Antibody variants against a cupin domain-containing protein

Our target is a cupin domain-containing protein: MKIVRVYSGDDGESHFEDVTAEEMVNIVNKVGSGDVTLGLRPSPSFSDYHNAPRLQYVVNLSGTAEFECADGTKCQMEPGDILVAEDLEGHGHIARSLGDTPRASLAVPLESKTR

Our starting antibody Fv, numbered sequentially along each chain, is: VH: EVQLVESGGGLVQPGGSLRLSCAASGFPFSKYYMNWVRQAPGKGLEWVGEIKTNILEYTTHYAESVKGRFTISRDDSKNSLYLQMNSLKTEDTAVYYCARLKFRRSRLKGELEYDVPWGQGTTVTVSS VL: DIVMTQTPLSLSVTPGQPASISCKSSQDLESLIGRDYLNWVLQKPGQSPQRLIYEASNRLSGVPDRFSGSGSGTDFTLKISRVEAEDVGVYYCMQDRDDPTFGQGTKLEIK

Predicted starting complex, target first:
Amino acid sequence: MKIVRVYSGDDGESHFEDVTAEEMVNIVNKVGSGDVTLGLRPSPSFSDYHNAPRLQYVVNLSGTAEFECADGTKCQMEPGDILVAEDLEGHGHIARSLGDTPRASLAVPLESKTR
Amino acid sequence: EVQLVESGGGLVQPGGSLRLSCAASGFPFSKYYMNWVRQAPGKGLEWVGEIKTNILEYTTHYAESVKGRFTISRDDSKNSLYLQMNSLKTEDTAVYYCARLKFRRSRLKGELEYDVPWGQGTTVTVSS
Amino acid sequence: DIVMTQTPLSLSVTPGQPASISCKSSQDLESLIGRDYLNWVLQKPGQSPQRLIYEASNRLSGVPDRFSGSGSGTDFTLKISRVEAEDVGVYYCMQDRDDPTFGQGTKLEIK
Repeated sequence: MKIVRVYSGDDGESHFEDVTAEEMVNIVNKVGSGDVTLGLRPSPSFSDYHNAPRLQYVVNLSGTAEFECADGTKCQMEPGDILVAEDLEGHGHIARSLGDTPRASLAVPLESKTR
Repeated sequence: EVQLVESGGGLVQPGGSLRLSCAASGFPFSKYYMNWVRQAPGKGLEWVGEIKTNILEYTTHYAESVKGRFTISRDDSKNSLYLQMNSLKTEDTAVYYCARLKFRRSRLKGELEYDVPWGQGTTVTVSS
Repeated sequence: DIVMTQTPLSLSVTPGQPASISCKSSQDLESLIGRDYLNWVLQKPGQSPQRLIYEASNRLSGVPDRFSGSGSGTDFTLKISRVEAEDVGVYYCMQDRDDPTFGQGTKLEIK
């Protein structure tokens, strides 16, 4: 199980950072108000640079996702992998659905008080 | 060598204006938010304001005590930070530092960014 | 604005003895991943400020290991296990979660 955060640095660019199990325990204790949402996307698909819509974590349920930041770094996510989306402002990231398996994901809202 | 060097301080009368400069070297200046911090004689450190990067359209934030009177700008092609001070008051008398205040773990996994040392500061005296 | 409150404001320590400085914030400084946006800054007499500790507990390169930071959320502590003459100066806590703010400073002196 891979857990990665995407956050906006003080350069205004999005960056990836691995999340430890201890850190993820802290994150799940900070679920915010808002709806848990199910995302369905065809594969392949492409979403150009955009920000996280809210502070949330996204569990990939099916399909392969690829996220890309402007420095050229990429992060592929398989079913069971988690993206912690924190880049609410700045340049944002690219999101792709890879292969032929349609992508399903679950987005859980987080408390909006920190980065 | 990573360095910040402030200049432009001096003696000015109340109501006057002064422009401070900060020359940066040895790090990718354009990638970082930059701050002004001041220290009145015998007093503690006081944040003055912050300017963000080009991607965030150089947005600025200011301490309430200086809002409307001070303007921060930067020129990334010259690695320079500026503080335009207008309508100066005697309570603006201080040593002014430019600084990179926000410090986080490296954007790369597990890697630390180098801290940027504070400069020597430049002294502003507002006196009749 | 996040208010930072230090205690004590002045501290006089015999060389070789420990010192402890408290910092309290008016708001939670903890990030989503459990990192606390709290720094310790030292200003030695006649010198510019220098950062000692970031994220509550991480020492900058070149900072002696007799300096340690601890705490989380709103309550933070800087400890010096054995004070040396070179440790004299004013210690500030500073939060960088939002627009930065400093504590009032704690003056450390040798008695």

Every structure and outcome here is computed, with none measured in an experiment.

Trial 1 is L:Ile33Arg, where L: marks the light chain, H: will mark the heavy chain, and target residues have no prefix. This CDR-L1 isoleucine rests against Arg5, Glu23 and Ile27. The predicted outcome, compared with the starting design, is a loss. The variant cannot be placed reliably on the target. Perhaps a compact hydrophobic group suits Ile27 better than a long, charged one, which might also repel Arg5.

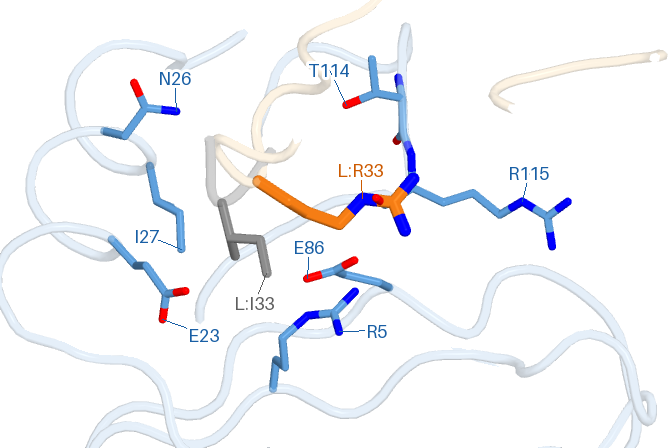
L:Ile33Arg is overlaid on the earlier pose near Arg5, Glu23 and Ile27, with the old side chain gray, the new one orange and target residues blue. Each close-up shows one of several predicted models, with close polar atoms joined by dashes; the discussion ignores those that don't recur across predictions.

Trial 2, L:Arg35His, replaces an arginine that lies near Arg5 and forms salt bridges with Glu17 and Glu23. The substitution weakens predicted binding. No dependable pose emerges, but histidine, shorter and mostly neutral, probably cannot engage both acids. The starting design remains the current lead.

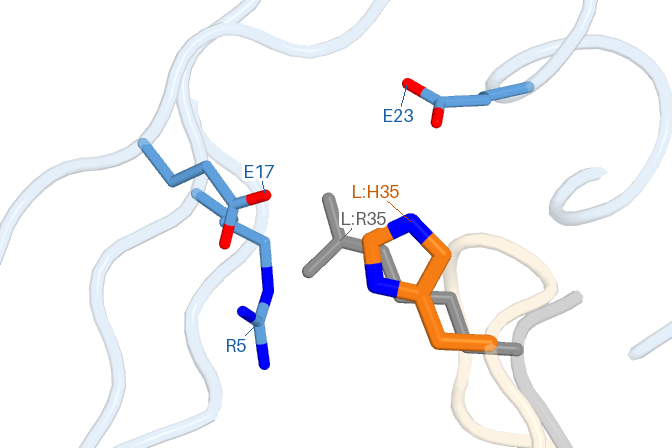
L:Arg35His is shown with Arg5, Glu17 and Glu23.

Trial 3 is H:Thr53Asn + H:Arg107Asp. The CDR-H2 threonine lies against Asp11 and hydrogen-bonds to its backbone, while the CDR-H3 arginine has no consistent partner. With both substitutions in place, the antibody is predicted to bind far better, and this becomes the current lead. The asparagine keeps the hydrogen bond, the aspartate grazes Tyr7 and His15, and H:Tyr32 settles against Asp11, although H:Lys31 and L:Glu30 lose hydrogen bonds. These contacts hardly explain so large a gain. Less positive charge near an acidic surface may help, but we cannot credit either substitution alone.

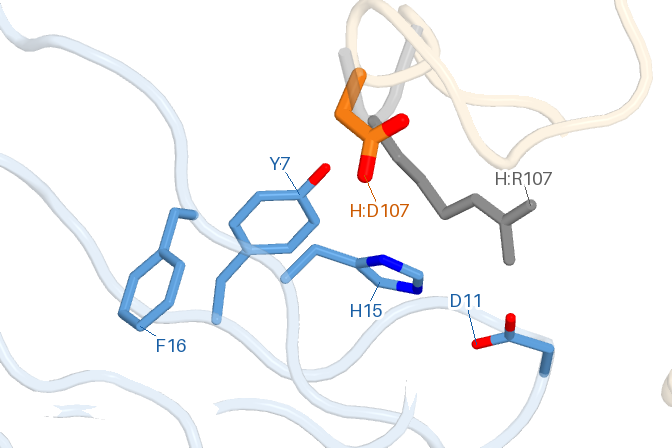
H:Arg107Asp is shown with Tyr7, Asp11 and His15.

Trial 4 combines H:Leu56Pro + H:Lys102Arg + H:Asp107Arg. In the current lead, the leucine contacts Glu89, the lysine contacts Asp10, and the aspartate just reaches Tyr7 and His15. Basically, the combination pushes predicted binding sharply downward. The docking becomes uncertain. Proline may distort CDR-H2, and restoring H:Arg107 may undo part of the previous gain, but their effects are entangled with the third change.

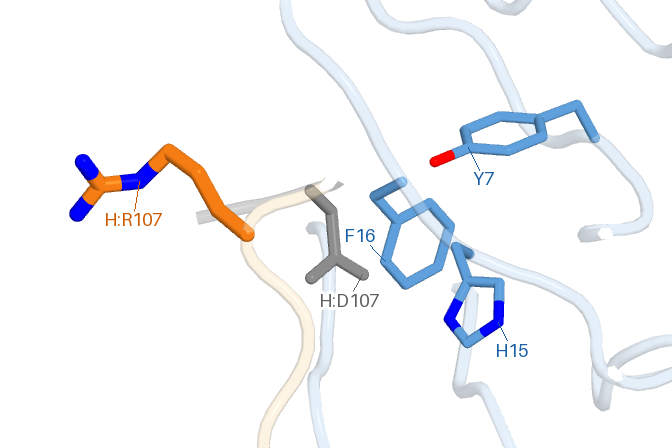
H:Asp107Arg is shown with Tyr7, His15 and Phe16.

In trial 5, L:Glu30Tyr changes a glutamate that only brushes Lys30 and Lys113. Compared with the current lead, it is predicted to reduce affinity. The tyrosine makes only a glancing contact with Asn26. A negative charge is probably useful near those lysines, and the ring finds little to compensate for its removal.

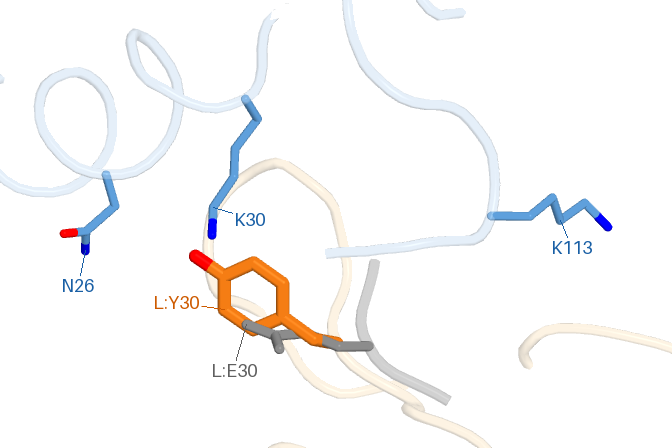
L:Glu30Tyr is shown with Asn26, Lys30 and Lys113.

Trial 6 is H:Tyr33Glu + H:Glu111Lys + L:Arg97Glu. The CDR-H1 tyrosine leans on Asp10, the CDR-H3 glutamate makes no lasting contact, and the CDR-L3 arginine skims Lys113. Against the target, this variant is predicted to perform better than the current lead, so all three substitutions carry forward. L:Glu97 forms salt bridges with Lys113 and Arg115, H:Glu33 scarcely reaches Asp10, and H:Lys111 stays unengaged. L:Gln27 also gains a hydrogen bond to Arg115. Reversing the charge beside the target's basic tail is a plausible explanation, though this trial does not isolate it.

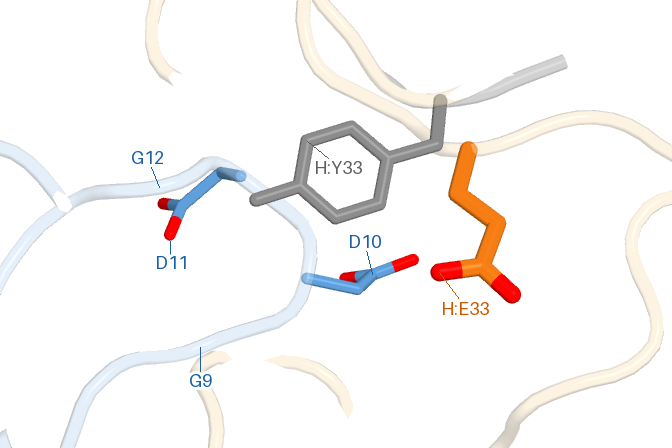
H:Tyr33Glu is shown with the target loop from Gly9 to Gly12.

Trial 7, H:Lys109Asn, alters a CDR-H3 lysine with no stable hold on the target. The computed outcome, relative to the current lead, is a loss. The asparagine has no regular partner either, and L:Leu32 even gains a backbone hydrogen bond to Lys30. The contacts do not explain this result.

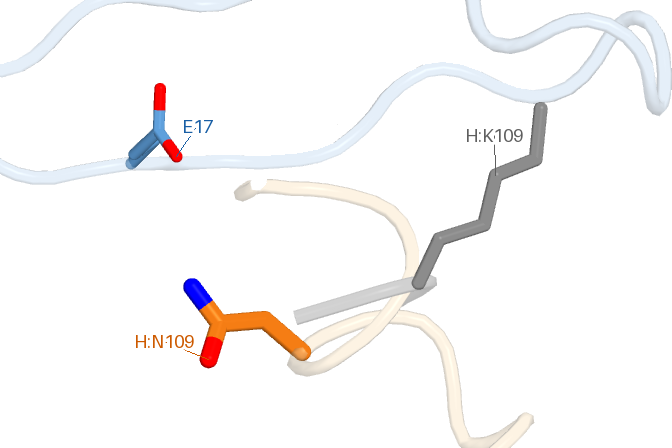
H:Lys109Asn is shown with Glu17, the earlier binder overlaid on the new pose.

Trial 8 is L:Leu32Lys. This CDR-L1 leucine nestles among Ile27, Lys30, Leu55, Glu86 and Leu110. The substitution greatly weakens predicted binding. We get no trustworthy complex, and the likely reason is the cost of burying a charge among hydrophobic side chains, even with Glu86 nearby.

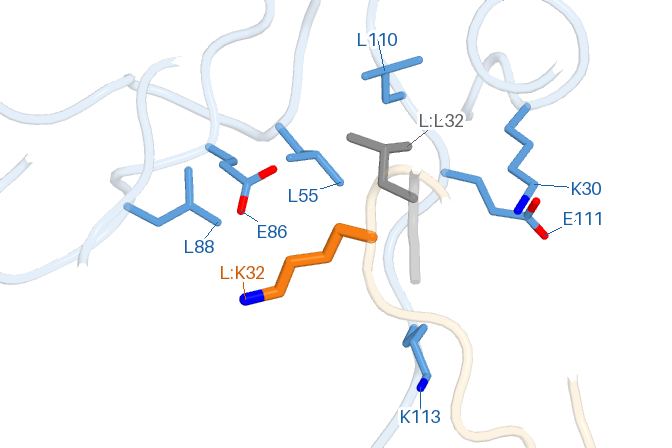
L:Leu32Lys is shown with Lys30, Leu55, Glu86 and Leu110.

Trial 9 pairs H:Glu33Asn + H:Ile55Glu. The glutamate lightly touches Asp10, and the CDR-H2 isoleucine lies across Gly12, Glu13, Gly90 and His91. With this pair in place, the antibody is expected to bind worse. H:Asn33 hydrogen-bonds to the side chain and backbone of Asp10, and H:Glu55 to the backbone of His91. But H:Glu55 also sits near Glu13, H:Glu50 comes close to Asp10, and L:Glu97 loses its bridge to Lys113. Repulsion between acids may outweigh the new hydrogen bonds, though neither substitution can be blamed alone.

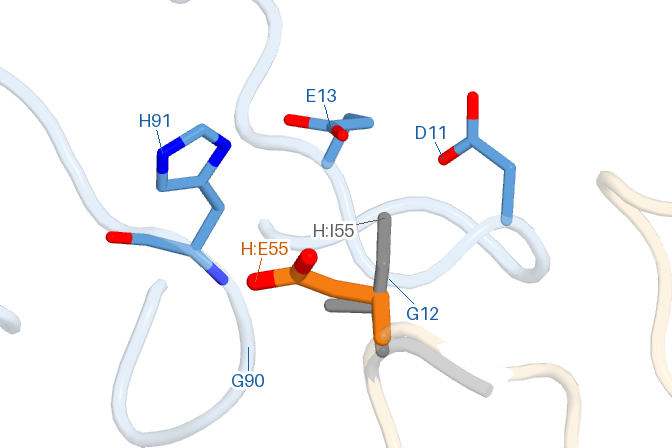
H:Ile55Glu is shown with Gly12, Glu13, Gly90 and His91.

Trial 10, H:Leu56Asn, moves next door, to a leucine now resting on Gly12 and Glu89. Put simply, it pushes computed binding steeply downward. The antibody's placement becomes unreliable. Asparagine is close to leucine in size but polar, which suggests that nonpolar contact matters here.

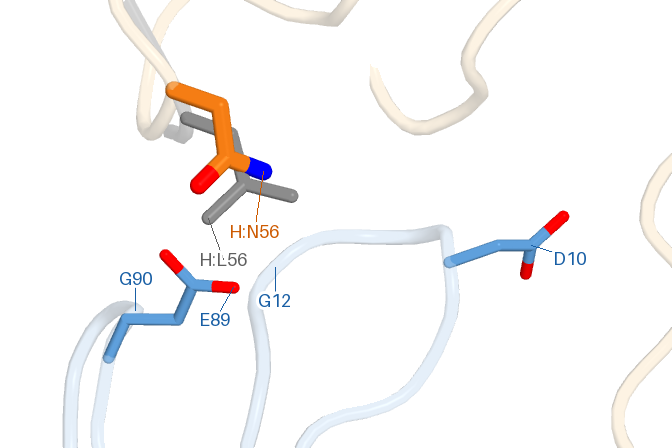
H:Leu56Asn is shown with Gly12, Glu89 and Gly90.

Trial 11, H:Leu56Val, replaces the same leucine against Gly12 and Glu89. Compared with the current lead, it is predicted to reduce affinity greatly. Valine only grazes Gly90, and the light chain loses contacts with Glu23, Lys30 and Lys113. So being hydrophobic is apparently not enough: the shorter, beta-branched valine probably lacks leucine's reach and shape.

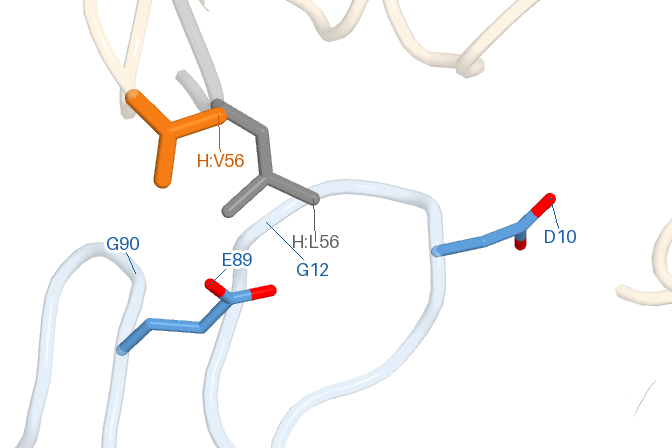
H:Leu56Val is shown with Gly12, Glu89 and Gly90.

Trial 12 is H:Tyr32Asp + H:Asn53Phe + L:Asp98Ser. The tyrosine brushes Asp10, the asparagine hydrogen-bonds to the backbone of Asp11, and the aspartate forms a salt bridge with Arg115. Against the target, the modelled variant performs far worse than the current lead. There is no reliable structure to inspect. Adding an acid near Asp10, removing a hydrogen-bonding side chain and giving up a salt bridge could each contribute.

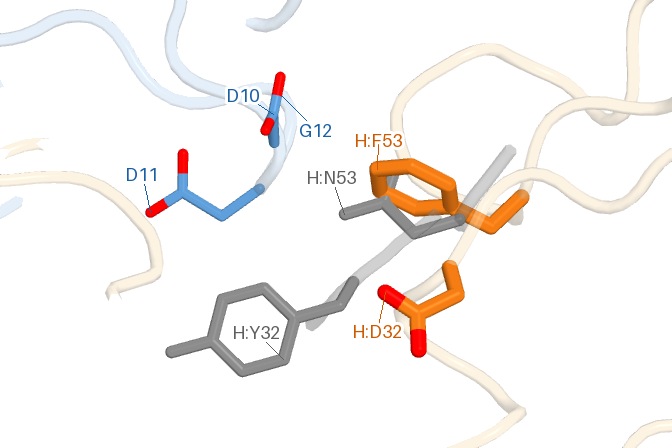
H:Tyr32Asp + H:Asn53Phe are shown with Asp10, Asp11 and Gly12.

Trial 13, L:Glu97Gly, removes the side chain that bridges to Lys113 and Arg115. The predicted outcome, compared with the current lead, is a gain, and we carry the glycine forward. Its backbone hydrogen-bonds to the backbone of Arg115. H:Arg104 now bonds to that backbone too, and H:Ser106 to Arg5 and Glu17, while L:Gln27 loses its hydrogen bond to Arg115 and L:Asp28 its bond to Lys113. Glycine may give the tail room to settle differently, and that fit may be worth more than the salt bridges.

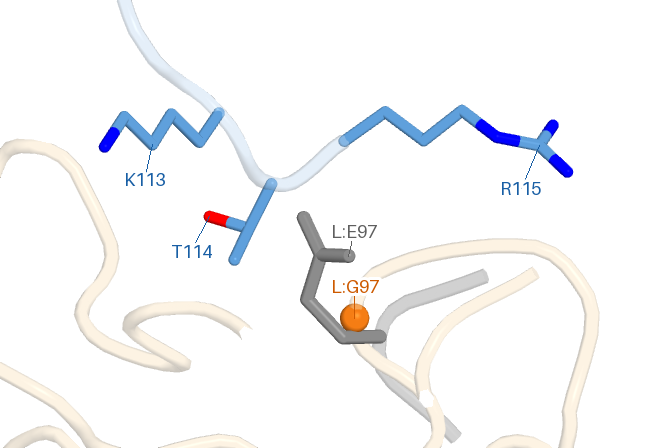
L:Glu97Gly is shown with Lys113, Thr114 and Arg115.

Trial 14, L:Leu29Thr, changes a CDR-L1 leucine in marginal contact with Thr114. It severely weakens modelled binding. Threonine holds no consistent contact, H:Tyr32 comes away from Asp10, and H:Arg104 loses its bond to Arg115. The leucine's own contact seems too slight to explain this, so it may instead support the shape of its loop.

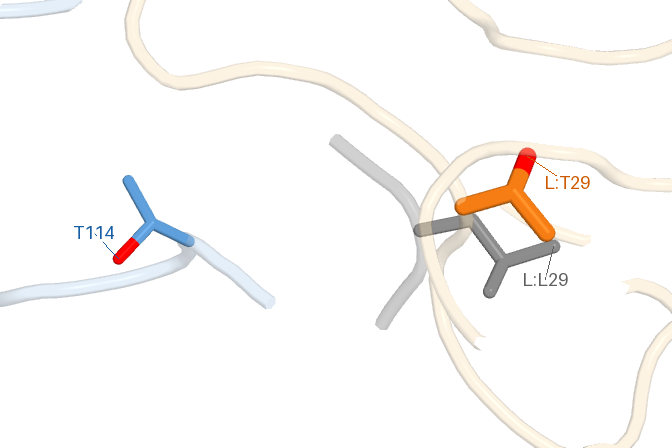
L:Leu29Thr is shown with Thr114.

Trial 15 is H:Lys102Glu + L:Arg35Asn. The lysine sits near the similarly charged Arg115, and the arginine still bridges Glu17 and Glu23 beside Arg5. With these substitutions, the antibody is predicted to bind far worse, and we keep the current lead. No clear binding arrangement emerges. Losing the arginine's salt bridges would fit trial 2, though the heavy-chain change may also contribute.

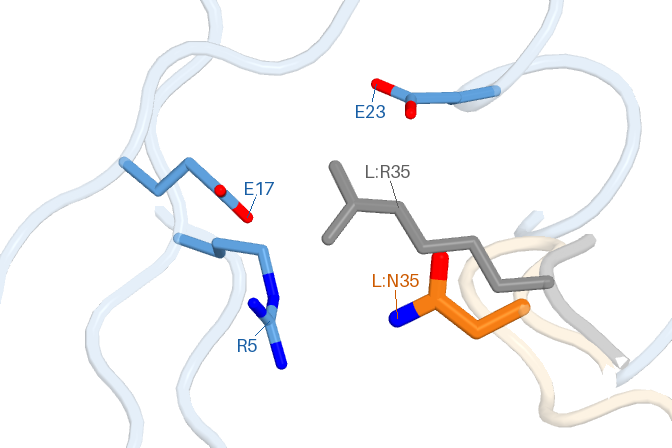
L:Arg35Asn is overlaid on the earlier pose near Arg5, Glu17 and Glu23.

The best design overall is the one from trial 13. It differs from the start by H:Tyr33Glu + H:Thr53Asn + H:Arg107Asp + H:Glu111Lys + L:Arg97Gly, has a confidently modelled interface, and is predicted to bind far better.

Its sequence is: VH: EVQLVESGGGLVQPGGSLRLSCAASGFPFSKYEMNWVRQAPGKGLEWVGEIKNNILEYTTHYAESVKGRFTISRDDSKNSLYLQMNSLKTEDTAVYYCARLKFRRSDLKGKLEYDVPWGQGTTVTVSS VL: DIVMTQTPLSLSVTPGQPASISCKSSQDLESLIGRDYLNWVLQKPGQSPQRLIYEASNRLSGVPDRFSGSGSGTDFTLKISRVEAEDVGVYYCMQDGDDPTFGQGTKLEIK

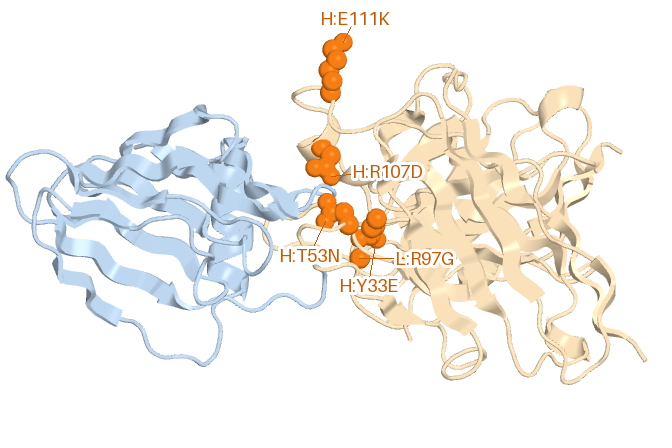
The whole final complex has the target in pale blue, the antibody in pale orange and side chains that differ from the start as orange spheres.

So what does this target want? In CDR-L1, the predictions favor hydrophobic L:Leu32 against Leu55 and Leu110, hydrophobic L:Ile33 against Ile27, acidic L:Glu30 near Lys30, and the long, positive L:Arg35 spanning Glu17 and Glu23. In the heavy chain, they favor leucine specifically at H:56 and probably a nonpolar residue at H:55, with H:Asn53 hydrogen-bonding to the backbone of Asp11 and H:Arg100 pairing with Asp10. At the basic tail, the favored design has glycine at L:97, while L:Asp98 and L:Asp99 supply the salt bridges to Arg115.

The predictions argue against putting charges into the hydrophobic contacts or shortening H:Leu56 or L:Arg35. They also favor keeping L:Leu29 and H:Lys109, so we should avoid assuming that a residue with little target contact is free to change.